# Binder replacements against a YmaF family protein

The target is a YmaF family protein from Candidatus Fermentithermobacillaceae bacterium.

Target sequence: MEEKNEVTAREAGGQHVHDYFGRTSVDRGHFHTFTGSTNVQTVVVGGHAHEYANVTRVAENHVHRMHGVSSVQMPVMMGHVHRLQGTTTVDDNHSHVYDVYTGLQRVPRNVRRGRFFGPFRLKAEGAEPPEEPRPRRKSRVRTPEADEKP

Starting minibinder: QTLLDLLKDFSPELLKVLREKAKKVLSGKLEFAEIENVKFKGGEIKQINFYKEDEDYDYDESKYKASFFMRKNGQYFYFNVTIKEFLELLKEAQ

Co-folded model of the target and the binder:
């Protein structure tokens, strides 16, 4: 009945996740954005990959779910990244494709009860993802004092 | 190789497009902006994204981010900075 292996994963120097940020393709005149983190790595032929699961942000009063397995690691100067590509679920009678690269590996901050693995836990009982409150999209927008002067 | 060094290899036209996209996302005029598969001197942008890291109700400039995945001279680079930091780097790259 021990649930405290988060420290062991970090101290073993093996477990990591990747953050990702992107948008879907345009379909039906709109796209969805998404942000999240992968699950910890899984050993595969050629190295490792990461499972991911997420819910897009709301657009046109709906969301889509996305899930899959990343590419094997892609080396970069400061570590590695992965490619996430796939097709969302069908919702509102359509779907979108996505194709994004993750950020660098990082140590998971809190890996509790590893489930469908990623920054968002899929609801075991809910058929639909939770919808984000629209006020976030209507929050105060910080405007523009970016200094562009040459 | 720093991000600034790579930005100095971008054309003035590309820098202008990136600045406009970055500013529109920072101001909230766009929810997301991107560039994909664009070549520059000696390299290629695989993907640059401008986005808000989360959907908090309060405005926080540190949550507006720019990510870069690029190749130059056979090497791949990833950078993630705030949009504000990116806009400052653009001033130096010009």
């Amino acid at each position: 009945m021990e649930e405290k292996n988060e420290v062991t994963a970090r101290e073993a120097g093996g477990q990591h996740v990747h953050d990702y940020f992107g948008r879907t393709s345009v379909d039906r005149g709109h796209f969805h954005t998404f942000t999240g983190s992968t699950n910890v790595q899984t050993v595969v032929v050629g190295g490792h990959a990461h499972e991911y699961a997420n819910v897009t942000r709301v657009a046109e009063n709906h969301v889509h779910r996305m899930h899959g397995v990343s590419s094997v690691q892609m080396p970069v100067m400061m570590g590695h990244v992965h490619r996430l590509q796939g097709t969302t679920t069908v919702d509102d009678n359509h779907s979108h494709v996505y194709d994004v690269y993750t950020g660098l590996q990082r140590v998971p901050r809190n890996v509790r009860r590893g489930r469908f693995f990623g920054p968002f836990r899929l609801k075991a009982e809910g058929a639909e993802p939770p919808e984000e409150p629209r006020p976030r999209r209507k929050s105060r927008v910080r405007t523009p004092e970016a200094d562009e002067k040459p | 190789q720093t991000l600034l060094d790579l930005l100095k290899d971008f054309s003035p036209e590309l820098l202008k497009v990136l600045r406009e996209k970055a500013k529109k996302v920072l101001s909230g005029k766009l929810e997301f902006a991107e560039i994909e598969n664009v070549k520059f001197k000696g390299g290629e942008i695989k993907q640059i994204n401008f986005y808000k890291e989360d959907e908090d109700y309060d405005y926080d400039e540190s949550k507006y981010k720019a990510s870069f995945f690029m190749r130059k001279n056979g090497q791949y680079f990833y950078f993630n900075v705030t949009i504000k930091e990116f806009l400052e780097l653009l001033k130096e790259a010009q």

All structures and effects on binding described here are computed predictions, not measurements.

## Round 1

Glu34, in the binder's first strand, forms a salt bridge with target Arg23. What does the replacement Glu34Gln do?

Prediction: Predicted affinity rises, and this design becomes the template, the best so far and the basis for further replacements. The binder shifts, leaving Gln34 only grazing target Arg23 and Ala146. The salt bridge seems dispensable, though the contacts do not explain the gain.

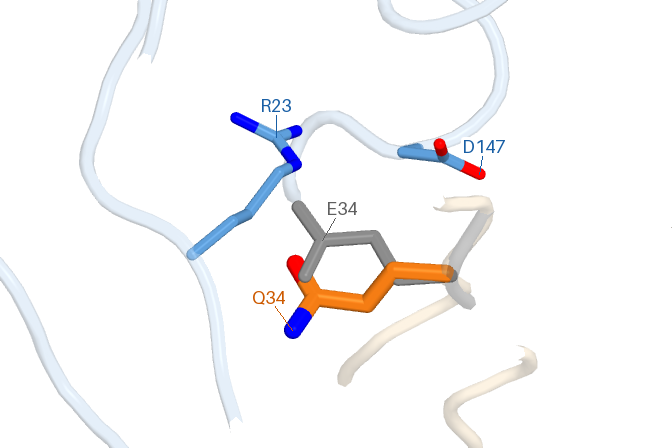
Glu34Gln near target Arg23 and Asp147, with the old side chain gray, the new one orange and target residues blue. These views use one predicted model apiece and draw its polar contacts as dashes; the text goes by what most predictions agree on, which may be fewer bonds.

## Round 2

Binder loop residue Glu55 lies against target Arg57 and forms salt bridges with it, Arg134 and Arg136. Phe68, in the binder's third strand, has no lasting target contact. How does Glu55Tyr fare with Phe68Ile?

Prediction: The pair increases predicted affinity, and both join the template. Tyr55 rests on target Arg57, Ile68 stays out of contact, and a shift brings binder Tyr78 against target Val76. The added packing may help, but neither replacement can be credited alone.

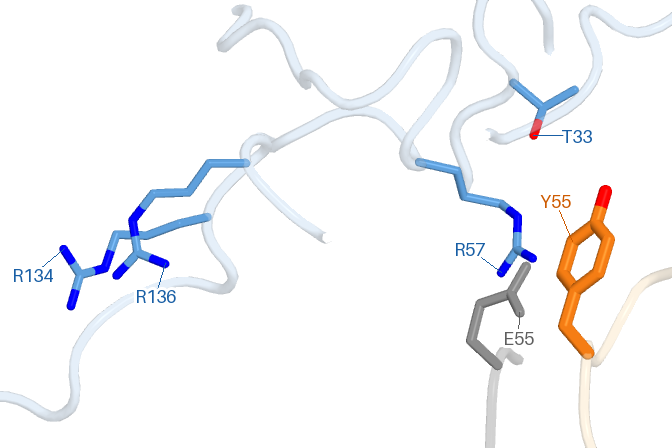
Glu55Tyr with target Thr33, Arg57, Arg134 and Arg136.

## Round 3

Ala33, in the binder's first strand, just brushes target Asp147. What follows from Ala33Gly?

Prediction: Predicted affinity rises, so the template takes on Gly33. Glycine makes no steady contact, but its neighbors gain packing: Phe32 on target Phe21, and Gln34 on target Arg23. A more flexible backbone may let them settle, outweighing lost salt bridges from binder Lys21 and Glu31 to target Asp147 and Arg57, respectively.

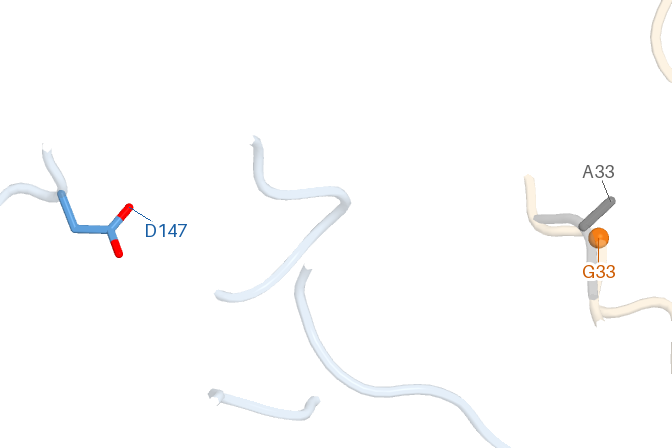
Ala33Gly beside target Asp147.

## Round 4

In the same strand, binder Glu36 lightly touches target Asp99. What is the effect of Glu36Met?

Prediction: Predicted affinity falls sharply, and the template keeps Glu36. Met36 also only grazes Asp99. The binder gains packing on target Val76 and Met77, but its Gln34 loses packing on target Arg23. These contacts do not readily explain so large a drop.

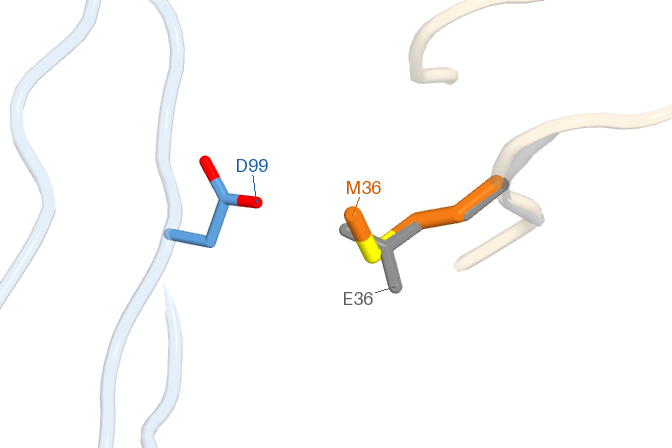
Glu36Met beside target Asp99.

## Round 5

Gln47, in the binder's second strand, hydrogen-bonds to the backbone of target Asp99 and Tyr101 and leans on Tyr101. First-strand Asn37 has no steady target contact. What happens with Asn37Ser plus Gln47Lys?

Prediction: There is a large decrease in predicted affinity, and neither is kept. The binder can no longer be placed reliably on the target. Lysine cannot both donate and accept hydrogen bonds as glutamine's amide does, a plausible cause, although Ser37 may contribute.

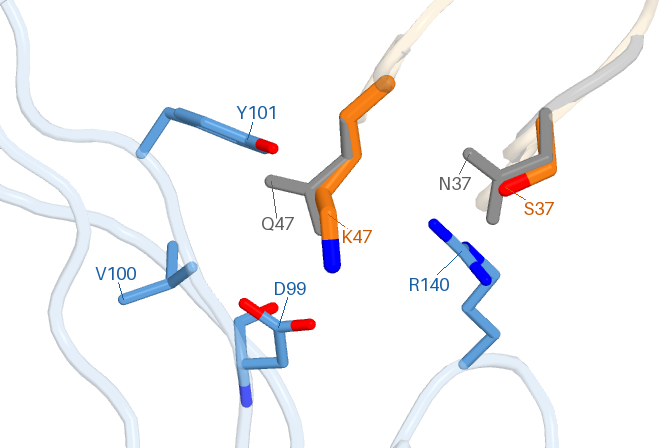
Gln47Lys and Asn37Ser, overlaid on the earlier pose, with target Asp99, Val100, Tyr101 and Arg140.

## Round 6

Binder Gln47 holds the target backbone at Asp99 and Tyr101, while Tyr51, further along the binder's second strand, meets target Phe21. How does Gln47Arg with Tyr51Phe compare?

Prediction: Predicted affinity falls steeply, so the template stands. Arg47 keeps the Asp99 bond and Tyr101 packing but loses the Tyr101 bond, while Phe51 still meets Phe21. Binder Glu31, Phe32 and Gln34 lose contacts as others form at target Met77 and Thr102. The missing amide is a likely cause, but its effect is not isolated.

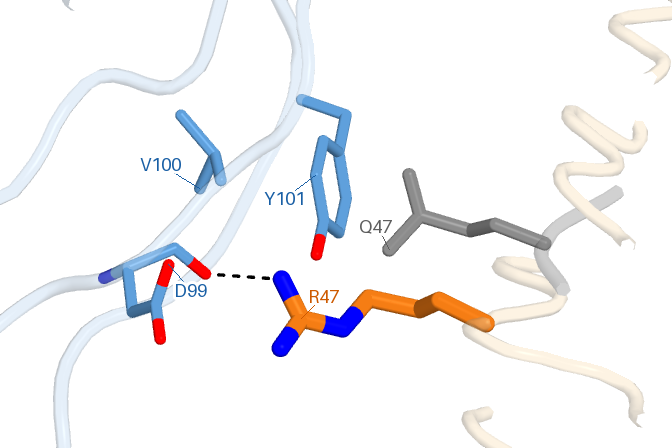
Gln47Arg with target Asp99, Val100 and Tyr101.

## Round 7

Tyr76, in the binder's fourth strand, rests against target Met74. What does Tyr76Asp do?

Prediction: Predicted affinity is about unchanged, and Tyr76 stays. Asp76 skims target Met74, Pro75 and Val76, suggesting that the ring's packing contributes little.

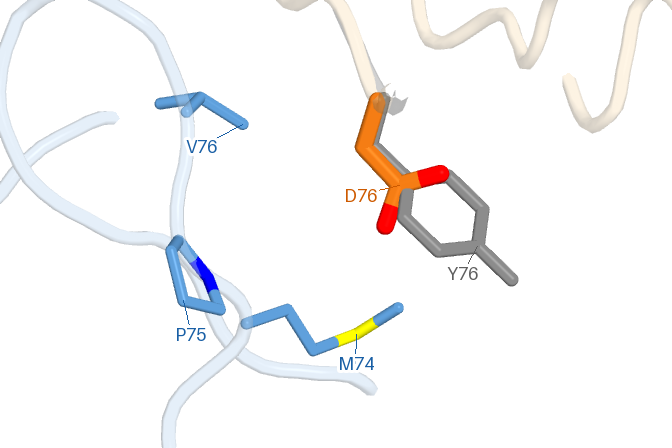
Tyr76Asp with target Met74, Pro75 and Val76.

## Round 8

Binder loop residue Glu53 lies against target Phe21. What comes of reversing its charge with Glu53Arg?

Prediction: Predicted affinity decreases, and the replacement is dropped. Arg53 still meets Phe21, so that contact does not explain the result. A negative charge may suit this loop, which runs near target Arg57.

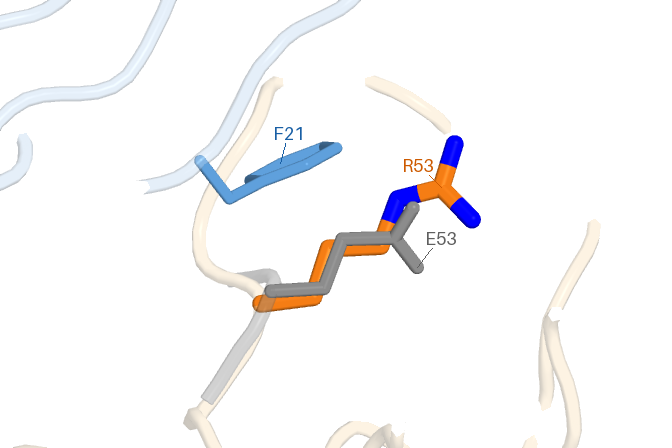
Glu53Arg beside target Phe21.

## Round 9

In the same loop, binder Tyr55 leans on target Arg57. What if Tyr55Glu restores the starting residue?

Prediction: Predicted affinity holds roughly level, and the template retains Tyr55. Glu55 only brushes target Arg136. Tyrosine seems unnecessary here, hinting that Ile68 mattered in round 2, although the template has since acquired Gly33.

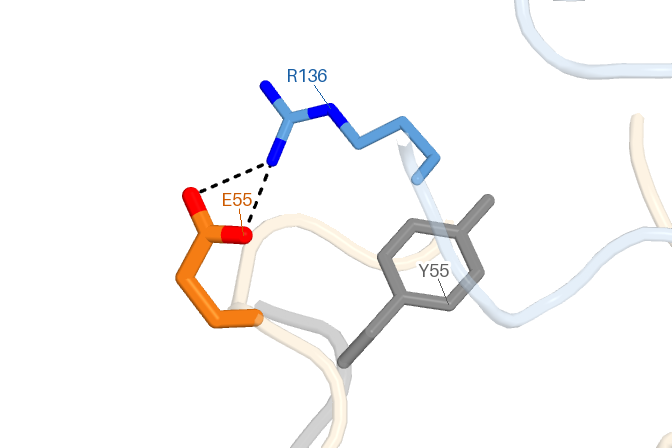
Tyr55Glu beside target Arg136.

## Round 10

Tyr78, in the binder's fourth strand, spans target Val76, Val81, Gly103 and Leu104. How does Tyr78Ile fare?

Prediction: A steep fall in predicted affinity leaves Tyr78 in place. The binder adopts a different pose, with Ile78 reaching only Gly103 and Leu104. The shorter, branched side chain probably cannot cover this broad nonpolar patch.

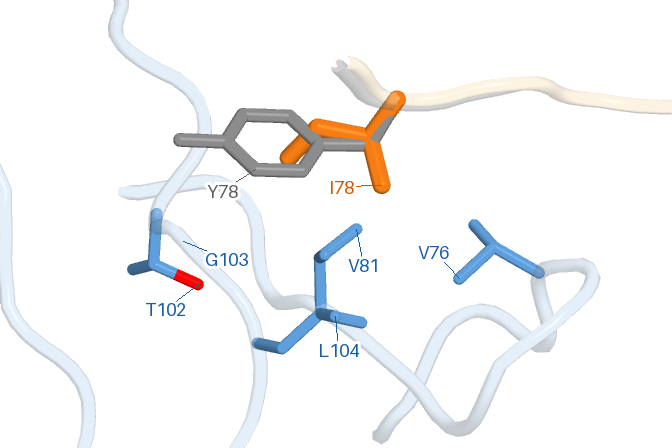
Tyr78Ile with target Val76, Val81, Thr102, Gly103 and Leu104.

## Round 11

In the binder's loops, Glu31 touches and hydrogen-bonds to target Thr33, and Tyr55 rests on target Arg57. What do Glu31Lys and Tyr55Glu do together?

Prediction: Predicted affinity falls, and neither is adopted. Lys31 scarcely reaches Thr33, while Glu55 lies against Arg57 in a salt bridge. Since Tyr55Glu alone changed little, lysine is the likelier cause, perhaps because it puts positive charge near Arg57.

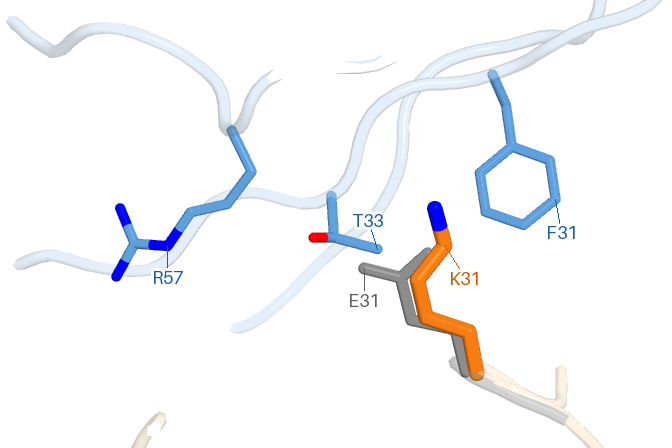
Glu31Lys with target Phe31, Thr33 and Arg57.

## Round 12

Binder Glu53 contacts target Phe21 from its loop. What is the effect of the similarly sized but uncharged Glu53Gln?

Prediction: The replacement decreases predicted affinity and is set aside. Gln53 keeps the Phe21 contact, but binder Tyr55 comes off target Arg57. With both arginine and glutamine disfavored, the negative charge probably matters.

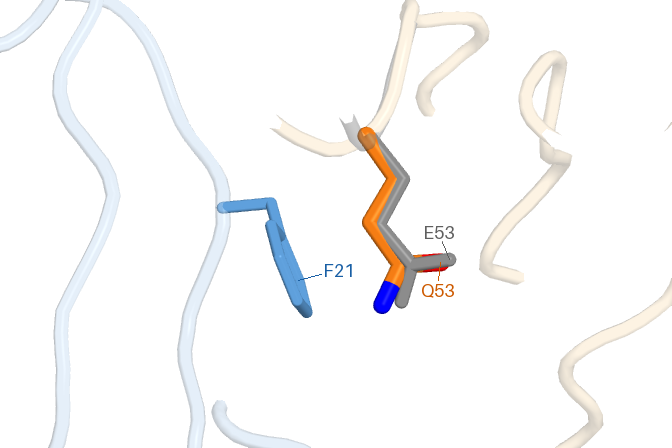
Glu53Gln beside target Phe21.

## Round 13

On the binder's strands, Glu36 grazes target Asp99, and Gln47 bonds to the target backbone at Asp99 and Tyr101. What follows from Glu36Ile with Gln47Val?

Prediction: Predicted affinity decreases greatly, and the template is unchanged. No dependable binding pose emerges. Valine's side chain cannot make those hydrogen bonds, but replacing Glu36 alone was also costly, so either replacement could be responsible.

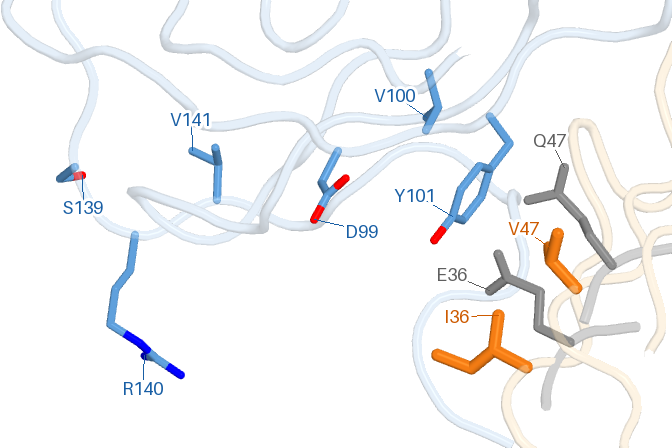
Gln47Val and Glu36Ile with target Asp99 to Tyr101 and Ser139 to Val141.

## Round 14

Phe77, in the binder's fourth strand, makes glancing contact with target Val76 and Met77. What does adding a hydroxyl through Phe77Tyr do?

Prediction: Predicted affinity stays about the same, so Phe77 remains. Tyr77 settles against Met77, and binder Lys21, Glu31 and Phe69 gain contacts. Extra contacts evidently need not increase predicted affinity.

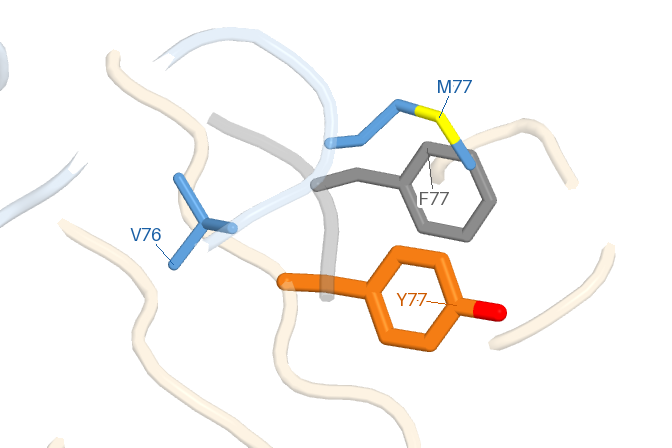
Phe77Tyr with target Val76 and Met77.

## Round 15

Binder loop residue Phe32 lies across target Phe21, Gly22, Arg23 and Thr33. How does Phe32Leu compare?

Prediction: Predicted affinity falls, and the template keeps Phe32. Leu32 loses that packing and hydrogen-bonds to Arg23 through its backbone. Binder Glu31 lets go of Thr33, and binder Glu36 nears the like-charged target Asp99. A flat ring probably fits better over the strand surface that glycine leaves open.

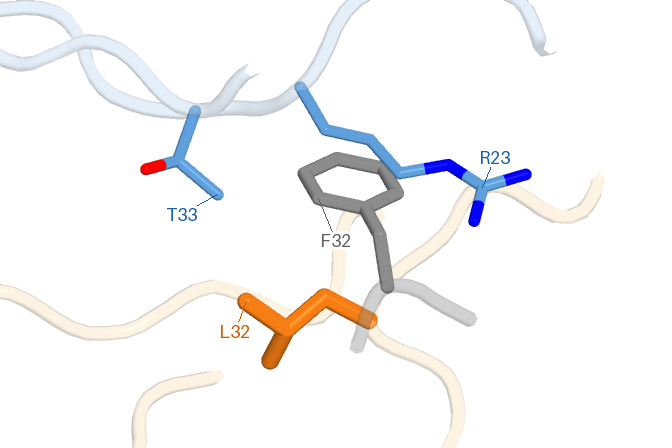
Phe32Leu with target Arg23 and Thr33.

## Round 16

Asn37, in the binder's first strand, has no persistent target contact. What happens with Asn37Ile?

Prediction: Predicted affinity decreases, so Asn37 stays. The pose shifts and Ile37 just reaches target Val141, which offers no clear explanation.

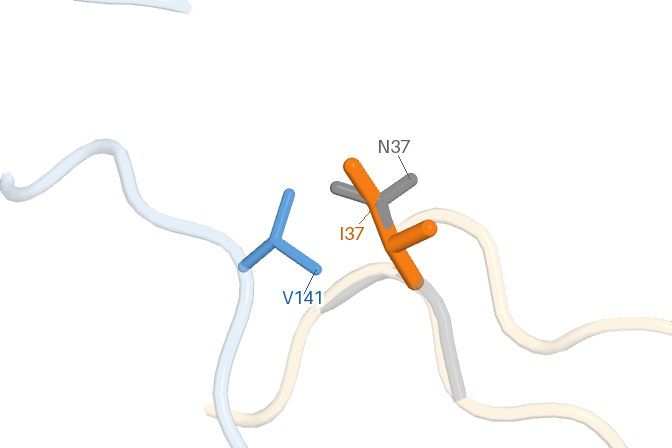
Asn37Ile beside target Val141.

## Round 17

From the fourth strand, binder Tyr78 covers target Val76, Val81, Gly103 and Leu104. What does Tyr78Leu do?

Prediction: Predicted affinity falls a long way, and leucine is not kept. Like isoleucine, it retains Gly103 and Leu104 but misses both valines. Binder Glu31 and Gln47 also lose hydrogen bonds to target Thr33 and Tyr101, respectively. Hydrophobicity alone seems insufficient without tyrosine's reach.

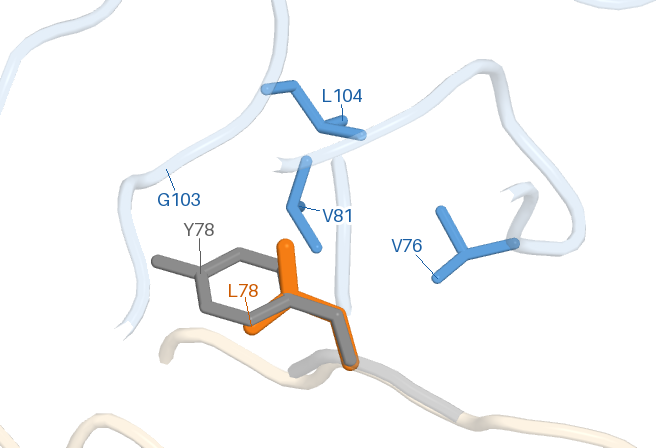
Tyr78Leu with target Val76, Val81, Gly103 and Leu104.

## Round 18

Binder loop residue Glu31 sits against target Thr33 and hydrogen-bonds to it. What is the effect of Glu31Val?

Prediction: Predicted affinity hardly moves, and the template keeps Glu31. Val31 contacts target Pro150 instead. The Thr33 bond appears dispensable, supporting positive charge as the problem in round 11.

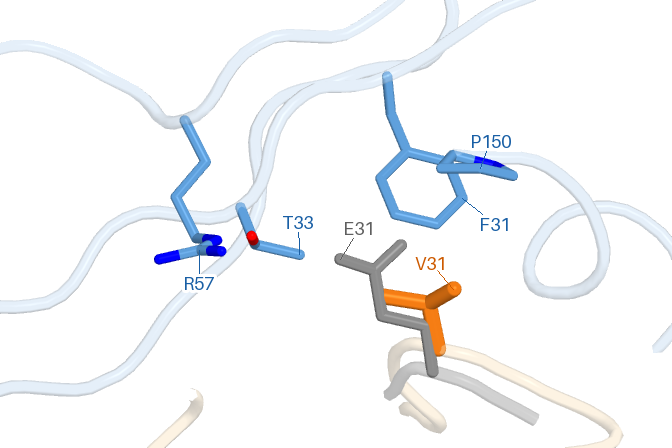
Glu31Val with target Phe31, Thr33, Arg57 and Pro150.

## What the predictions favor

The best design is the template from round 3, carrying Ala33Gly, Glu34Gln, Glu55Tyr and Phe68Ile. Its predicted affinity is far above the starting design's, and its interface is modelled with confidence.

Final sequence: QTLLDLLKDFSPELLKVLREKAKKVLSGKLEFGQIENVKFKGGEIKQINFYKEDYDYDYDESKYKASIFMRKNGQYFYFNVTIKEFLELLKEAQ

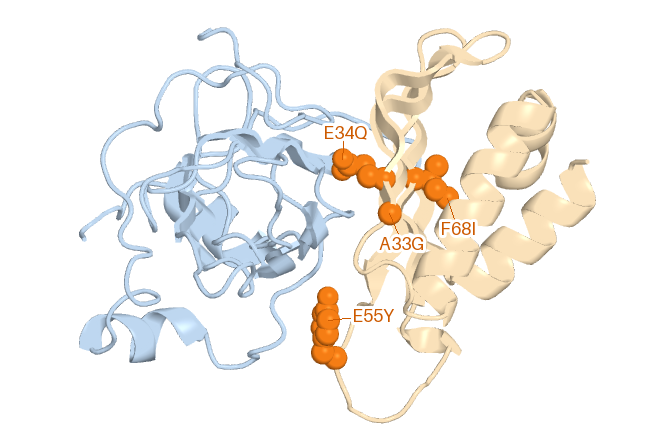
The final complex, with the target pale blue, the binder pale orange and side chains that differ from the start as orange spheres.

The predictions favor two aromatic anchors on the binder: Phe32 across target Phe21 to Arg23 and Thr33, and Tyr78 across target Val76, Val81, Gly103 and Leu104. They also appear to favor binder Gln47, whose amide suits the target backbone at Asp99 and Tyr101, though it is never replaced alone. Binder Tyr51 and Phe69 add packing whose separate value is untested.

Elsewhere on the binder, they favor flexible Gly33, neutral Gln34, polar Asn37 and glutamates at 36 and 53. Positions 55, 76 and 77 tolerate the replacements tried, and 31 accepts valine. They disfavor aliphatic side chains at either aromatic anchor, hydrophobic replacements at 36 or 37, loss of negative charge at 53 and, probably, positive charge at 31.